The target is a four-helix bundle copper-binding protein from Bacillaceae.

Target sequence: MEHVKGNAMELCFEAARFCEKTYAESLDTQNTKLIRYLRDCADLCYTCGKFCARDSEFMGALAKACADVCIKCADLCESVGTDIAKQCAEACRRCAEACRQAS

Starting nanobody, numbered sequentially along the chain: EVQLLESGGGEVQPGGSLRLSCAASGFTISDYYMSWYRQAPGKQREWVSTINNNGNTYYAESVKGRFTISRDNAKNTLYLQMSSLRAEDTAVYYCAAYDPNDPYGGPFDYWGQGTLVTVKP

Every structure and outcome here comes from computation, and none from an assay.

The first candidate carries T50Q/P107M. Its predicted interface is far worse than that of the reference, the best design so far and at this point the starting nanobody. In the reference, T50 of CDR2 rests on target S79 and hydrogen bonds to its backbone, while P107 of CDR3 sits against target Y37, K72 and L76. Longer, flexible side chains may fit these sites poorly, but the candidate cannot be placed reliably on the target, so its contacts are unknown.

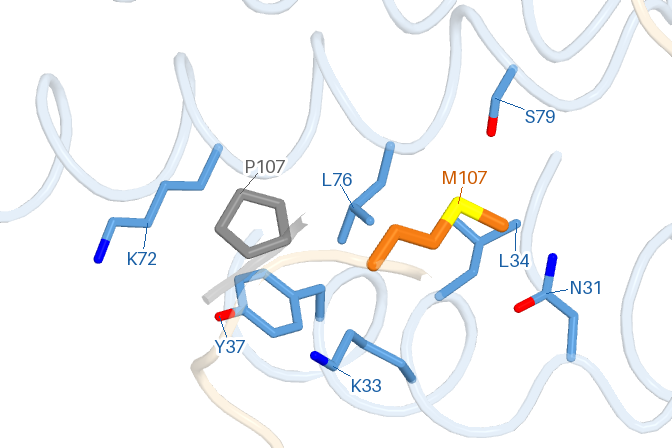
P107M near target Y37, K72 and L76, with the old side chain in gray, the new one in orange and target residues in blue. Throughout, dashed lines are the polar contacts of just the one model drawn; a bond that most other predictions lack is treated as absent in the text.

In the Y98F/P107V/D109S variant, predicted recognition of the target is much poorer. These CDR3 edits remove the hydroxyl of Y98, a residue that hydrogen bonds to target N31, along with the P107 ring and the charge that lets D109 form a salt bridge with target K33. No dependable binding mode emerges, and any of the three losses could be responsible.

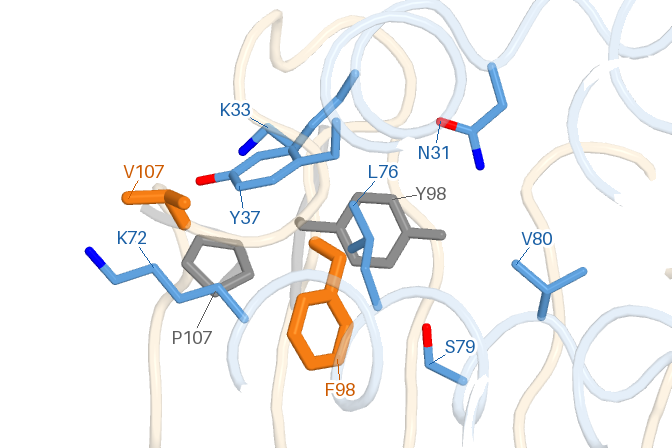
Y98F/P107V laid onto the reference pose, with target N31, K33, Y37 and L76.

After N101S/P107S, expected binding falls sharply, and the nanobody's position becomes uncertain. N101 in CDR3 only grazes target Q30 and T32, so the likelier cause is the exchange of the well-packed proline for a small polar serine.

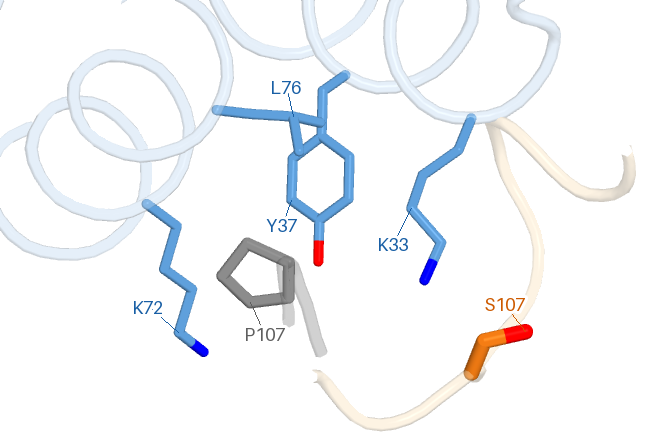
P107S laid onto the reference pose, with target K33, Y37, K72 and L76.

For Y58T/D102N/G106P, the modelled interface is better than that of the reference. In CDR2, Y58 lies across target V80, G81 and T82; the smaller T58 gives up T82 but adds a hydrogen bond to the V80 backbone. In CDR3, residue 102 brushes target K33 both before and after. P106 retains the glycine's backbone hydrogen bond to that lysine, and neighbouring P107 gains one. Elsewhere, framework residue W47 loses its packing with target K86, as does T50 with target S79. Proline may stiffen CDR3 in a shape that presents its backbone carbonyls to the lysine, although no single edit can be credited. This candidate becomes the reference.

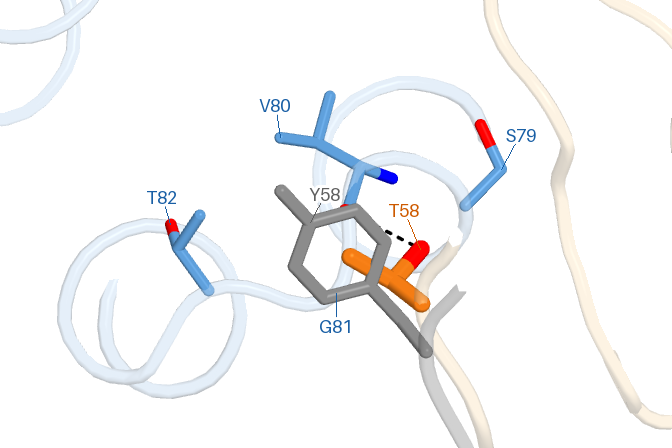
Y58T beside target S79, V80, G81 and T82.

In the Y33Q/P103A/P107S variant, computed recognition is far poorer, with no trustworthy placement on the target. In the reference, Y33 of CDR1 leans on target N31, P103 of CDR3 on target T32 and R36, and P107 on target Y37, K72 and L76. Removing all three rings plausibly costs both contact surface and loop rigidity.

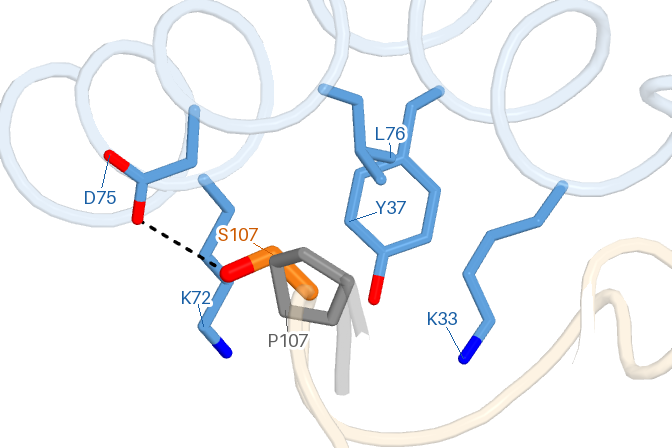
P107S among target Y37, K72, D75 and L76.

Binding after P106S/P107S is predicted to be reduced. Both serines keep the backbone hydrogen bonds to target K33, and S107 still meets target K72 and L76, but it no longer reaches target Y37. T50 and T58 lose their hydrogen bonds to the target backbone and W47 leaves target G81, while target S79 gains packing from T50 and a hydrogen bond from Y98. The prolines thus appear dispensable for bonding to the lysine, and their value may lie in packing and loop shape.

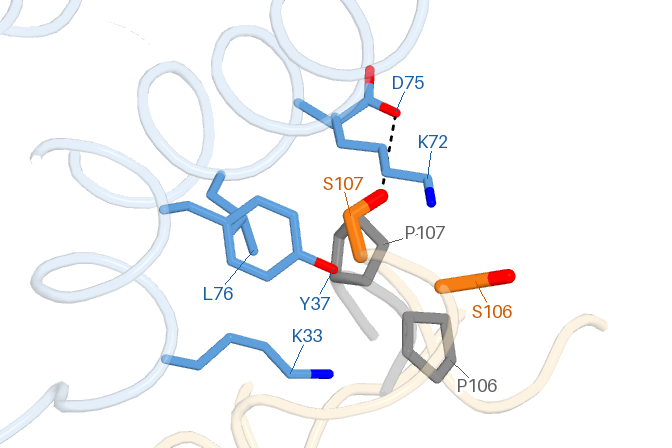
P106S/P107S with target K33, Y37, K72 and L76.

The predicted interface for Y33T/T50Y falls far short of that of the reference. One edit shrinks the side chain that contacts target N31, and the other puts a bulky ring where a compact threonine bonds to the backbone of target S79. A gap at the first site or crowding at the second could explain the result, but the complex is too uncertain to show either.

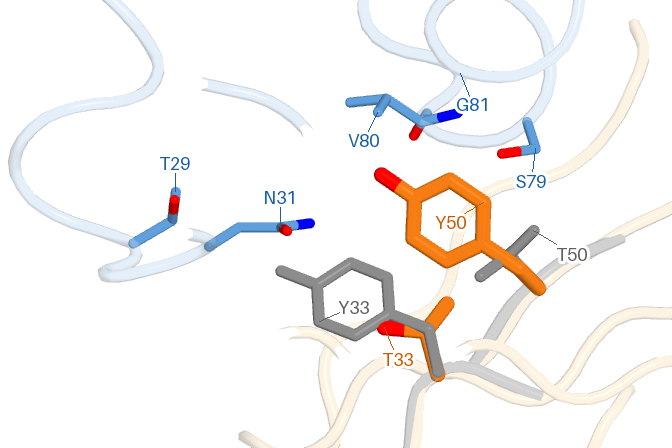
Y33T/T50Y laid onto the reference pose, with target N31, S79, V80 and G81.

In the Y59D/Y98E variant, recognition is expected to be much weaker, and no clear binding mode is found. Y59 of CDR2 has only marginal contact with target K86, whereas Y98 bonds to target N31 and lies against target K33 and L76. Nearby lysines might seem to invite acids, but a carboxylate beside the nonpolar leucine may be costly to strip of water.

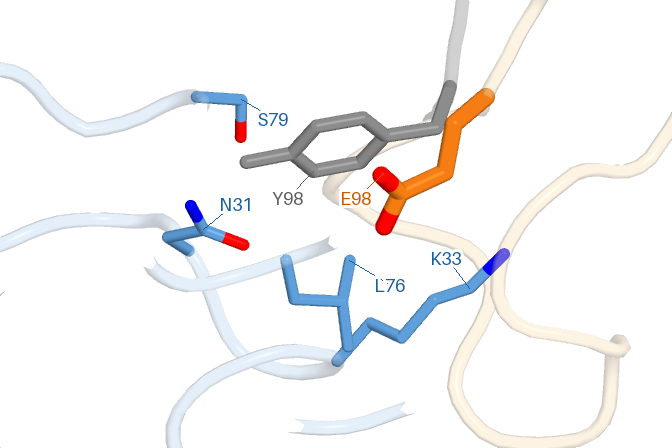
Y98E with target N31, K33, L76 and S79.

After Y33N/G105T, modelled binding drops steeply and the nanobody has no settled position. G105 in CDR3 hydrogen bonds through its backbone to target Y37, and a β-branched threonine may distort that stretch of the loop. Losing the Y33 ring beside target N31 is an equally plausible cause.

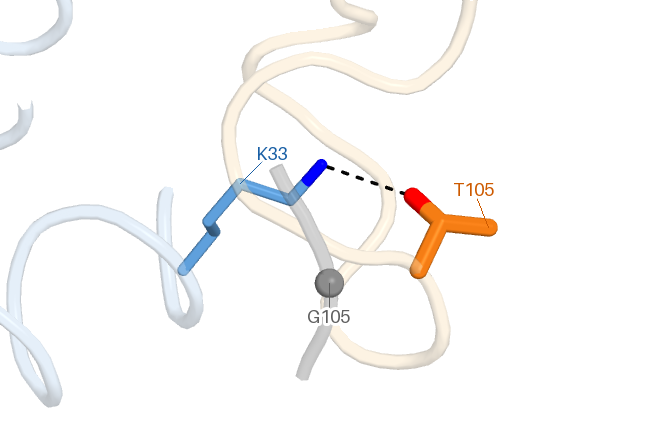
G105T beside target K33.

For Y33S/P103T/G105Q, the computed interface is far worse than that of the reference. The edits replace the ring next to target N31, the proline against target T32 and R36, and the glycine bonded to target Y37. Without a reliable structure for the complex, their effects cannot be separated.

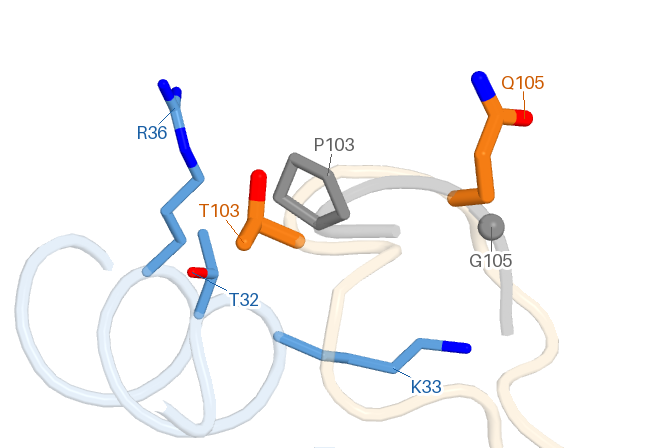
P103T/G105Q laid onto the reference pose, with target T32, K33 and R36.

In the Y33S/P100L/P107Q variant, predicted recognition is much poorer, and the new contacts cannot be assigned. P100 of CDR3 rests on target N31 and pairs backbone to backbone with target T32 and K33. Leucine could loosen that pairing, but the simultaneous loss of the Y33 and P107 rings may be enough to account for the result.

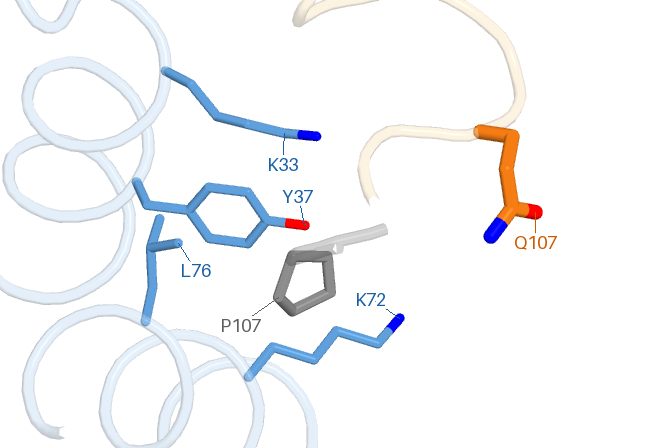
P107Q laid onto the reference pose, with target K33, Y37, K72 and L76.

Expected binding after G105P/F108Y/D109T is greatly reduced, leaving no credible arrangement of the two proteins. Proline removes the backbone NH and restricts the conformation of a residue that bonds to target Y37. Tyrosine adds a hydroxyl to the CDR3 ring lying on target S79, and threonine cannot form the salt bridge with target K33. Each change may contribute.

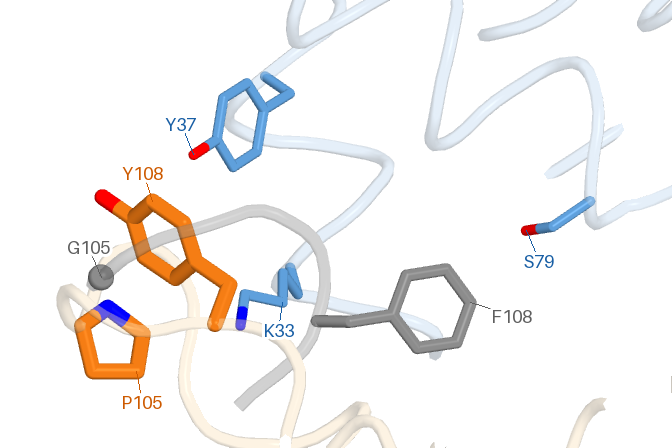
G105P/F108Y laid onto the reference pose, with target K33, Y37 and S79.

The modelled interface for T50S/Y59D/P103Q is worse than that of the reference. Q103 keeps the proline's contacts with target T32 and R36 and adds a hydrogen bond to the arginine, while Y98 gains one to target S79. However, S50 touches target S79 without bonding to its backbone, and D59 makes no lasting contact. W47 also parts from target S79 and G81, and T58 loses its bond to target V80. The looser hold on this target segment seems to outweigh the new hydrogen bonds.

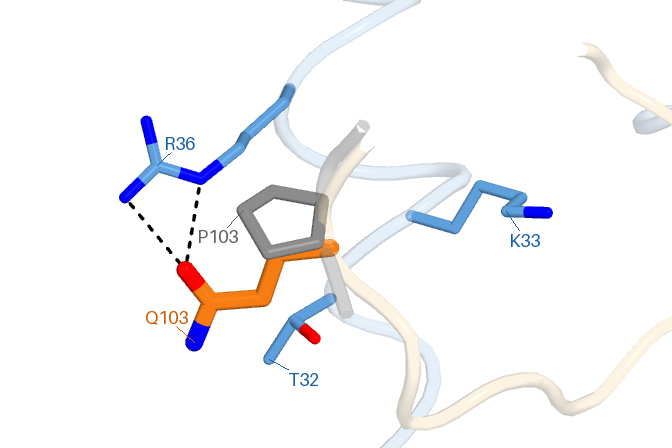
P103Q with target T32, K33 and R36.

In the N102A/Y104I/D109Y variant, computed recognition is far weaker and the binding mode is unresolved. N102 and Y104 of CDR3 only skim target K33, with Y104 also near target R36. Suspicion therefore falls mainly on D109Y, which trades the lysine's charged partner for a large neutral ring, although the other edits could alter the loop's shape.

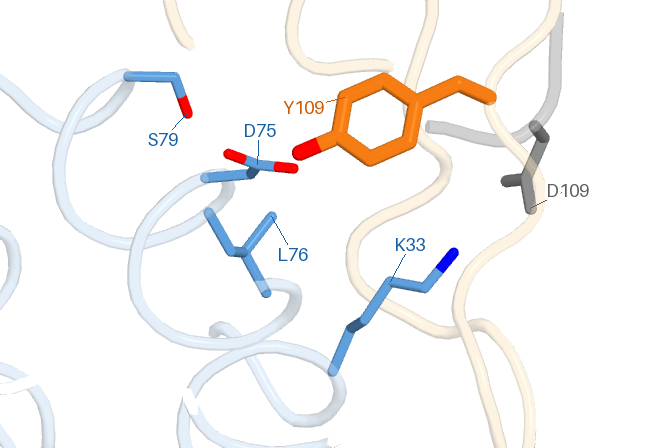
D109Y laid onto the reference pose, with target K33, D75, L76 and S79.

After T58Y/F108L, predicted binding improves. The restored Y58 gives up the threonine's contacts with target V80, including the hydrogen bond, and lies on target G81 and T82. Where F108 rests on target S79, L108 makes only light contact with target D75 and S79. W47 leaves target S79 but regains target K86, T50 again packs against target S79, and P103 loses target T32. The framework and CDR2 may settle more favourably, but the contacts do not clearly explain the gain. Both edits pass into the reference.

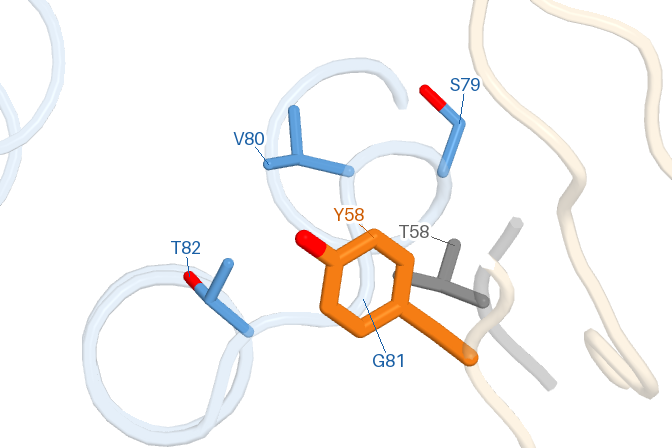
T58Y beside target S79, V80, G81 and T82.

For Y98S/G105S, the computed interface is better than that of the reference. S98 loses the tyrosine's hydrogen bond to target N31 and its packing with target K33 and L76, and instead hydrogen bonds to the lysine. S105 also bonds to target K33 while preserving the backbone bond to target Y37, and binder Y33 gains contact with target V80. Small hydroxyl side chains appear to suit the surroundings of the lysine's charged amino group, though the share of each is unknown. This candidate becomes the reference.

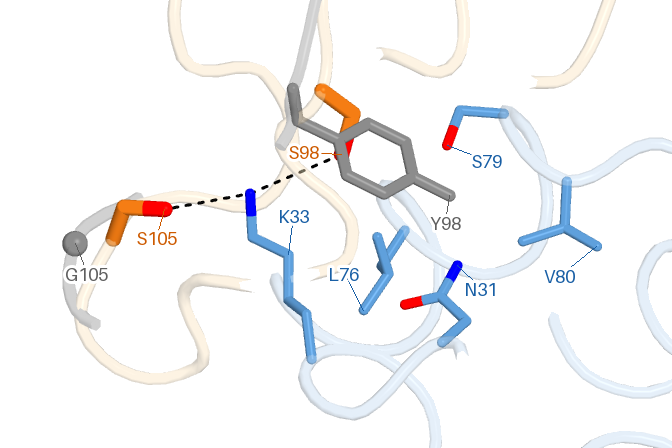
Y98S/G105S with target N31, K33, L76 and V80.

In the T50S/P100Q/L108H variant, predicted recognition is much poorer. Yet Q100 keeps the proline's contacts with target N31, T32 and K33, S50 still bonds to the backbone of target S79, and binder D99 gains a backbone bond to target K33. The visible loss is at target S79, against which both T50 and L108 pack in the current reference: S50 no longer does so, and H108 only grazes it and target D75. Thinner packing may contribute, but the contacts do not explain so large a drop.

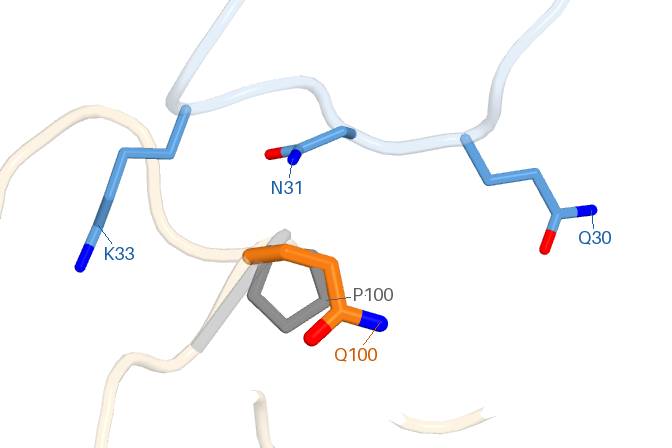
P100Q with target Q30, N31 and K33.

The best design overall is the reference reached with Y98S/G105S. It differs from the starting nanobody by Y98S/D102N/G105S/G106P/F108L, position 58 having returned to tyrosine. It is predicted to bind far better than the start, and its interface is modelled with confidence.

Final sequence: EVQLLESGGGEVQPGGSLRLSCAASGFTISDYYMSWYRQAPGKQREWVSTINNNGNTYYAESVKGRFTISRDNAKNTLYLQMSSLRAEDTAVYYCAASDPNNPYSPPLDYWGQGTLVTVKP

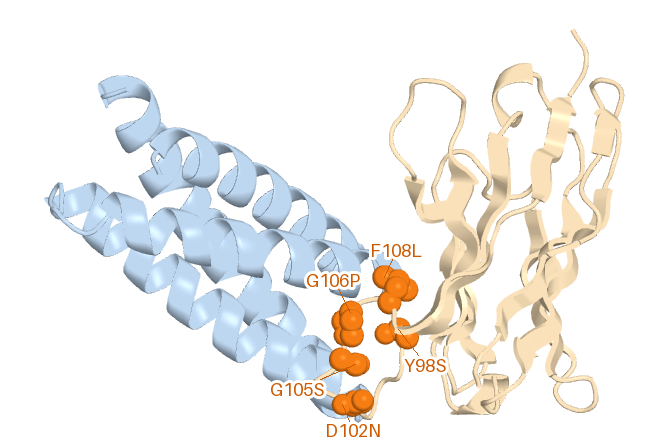
The whole final complex, with the target in pale blue, the binder in pale orange and side chains that differ from the start as orange spheres.

The predictions favour a binder that surrounds target K33 with polar partners from CDR3: an aspartate at 109 for the salt bridge, small hydroxyl side chains at 98 and 105, and the backbones of prolines at 106 and 107. Around this centre they favour compact nonpolar packing, with P107 against target Y37, K72, D75 and L76, P100 against target N31, P103 against target R36, and L108 against target S79. Backbone hydrogen bonds from P100 to target T32 and K33, and from S105 to target Y37, complete the loop's hold.

A second patch, from target E78 to K86, is best served in these models by aromatic side chains around a small threonine. Binder Y33 covers target V80, W47 covers target E78, G81 and K86, and Y58 covers target G81 and T82. T50 both packs against target S79 and bonds to its backbone, while the backbone of Y59 bonds to target K86.

The predictions argue against replacing binder Y33, T50, P100, P103, P107 or D109. Every candidate that does so fares worse, although always with other edits present. The same caveat applies to avoiding aspartate at 59, phenylalanine or glutamate at 98, residues larger than serine at 105, and tyrosine or histidine at 108. An extra hydrogen bond appears to be a poor trade when it comes with a looser hold on target S79 to G81.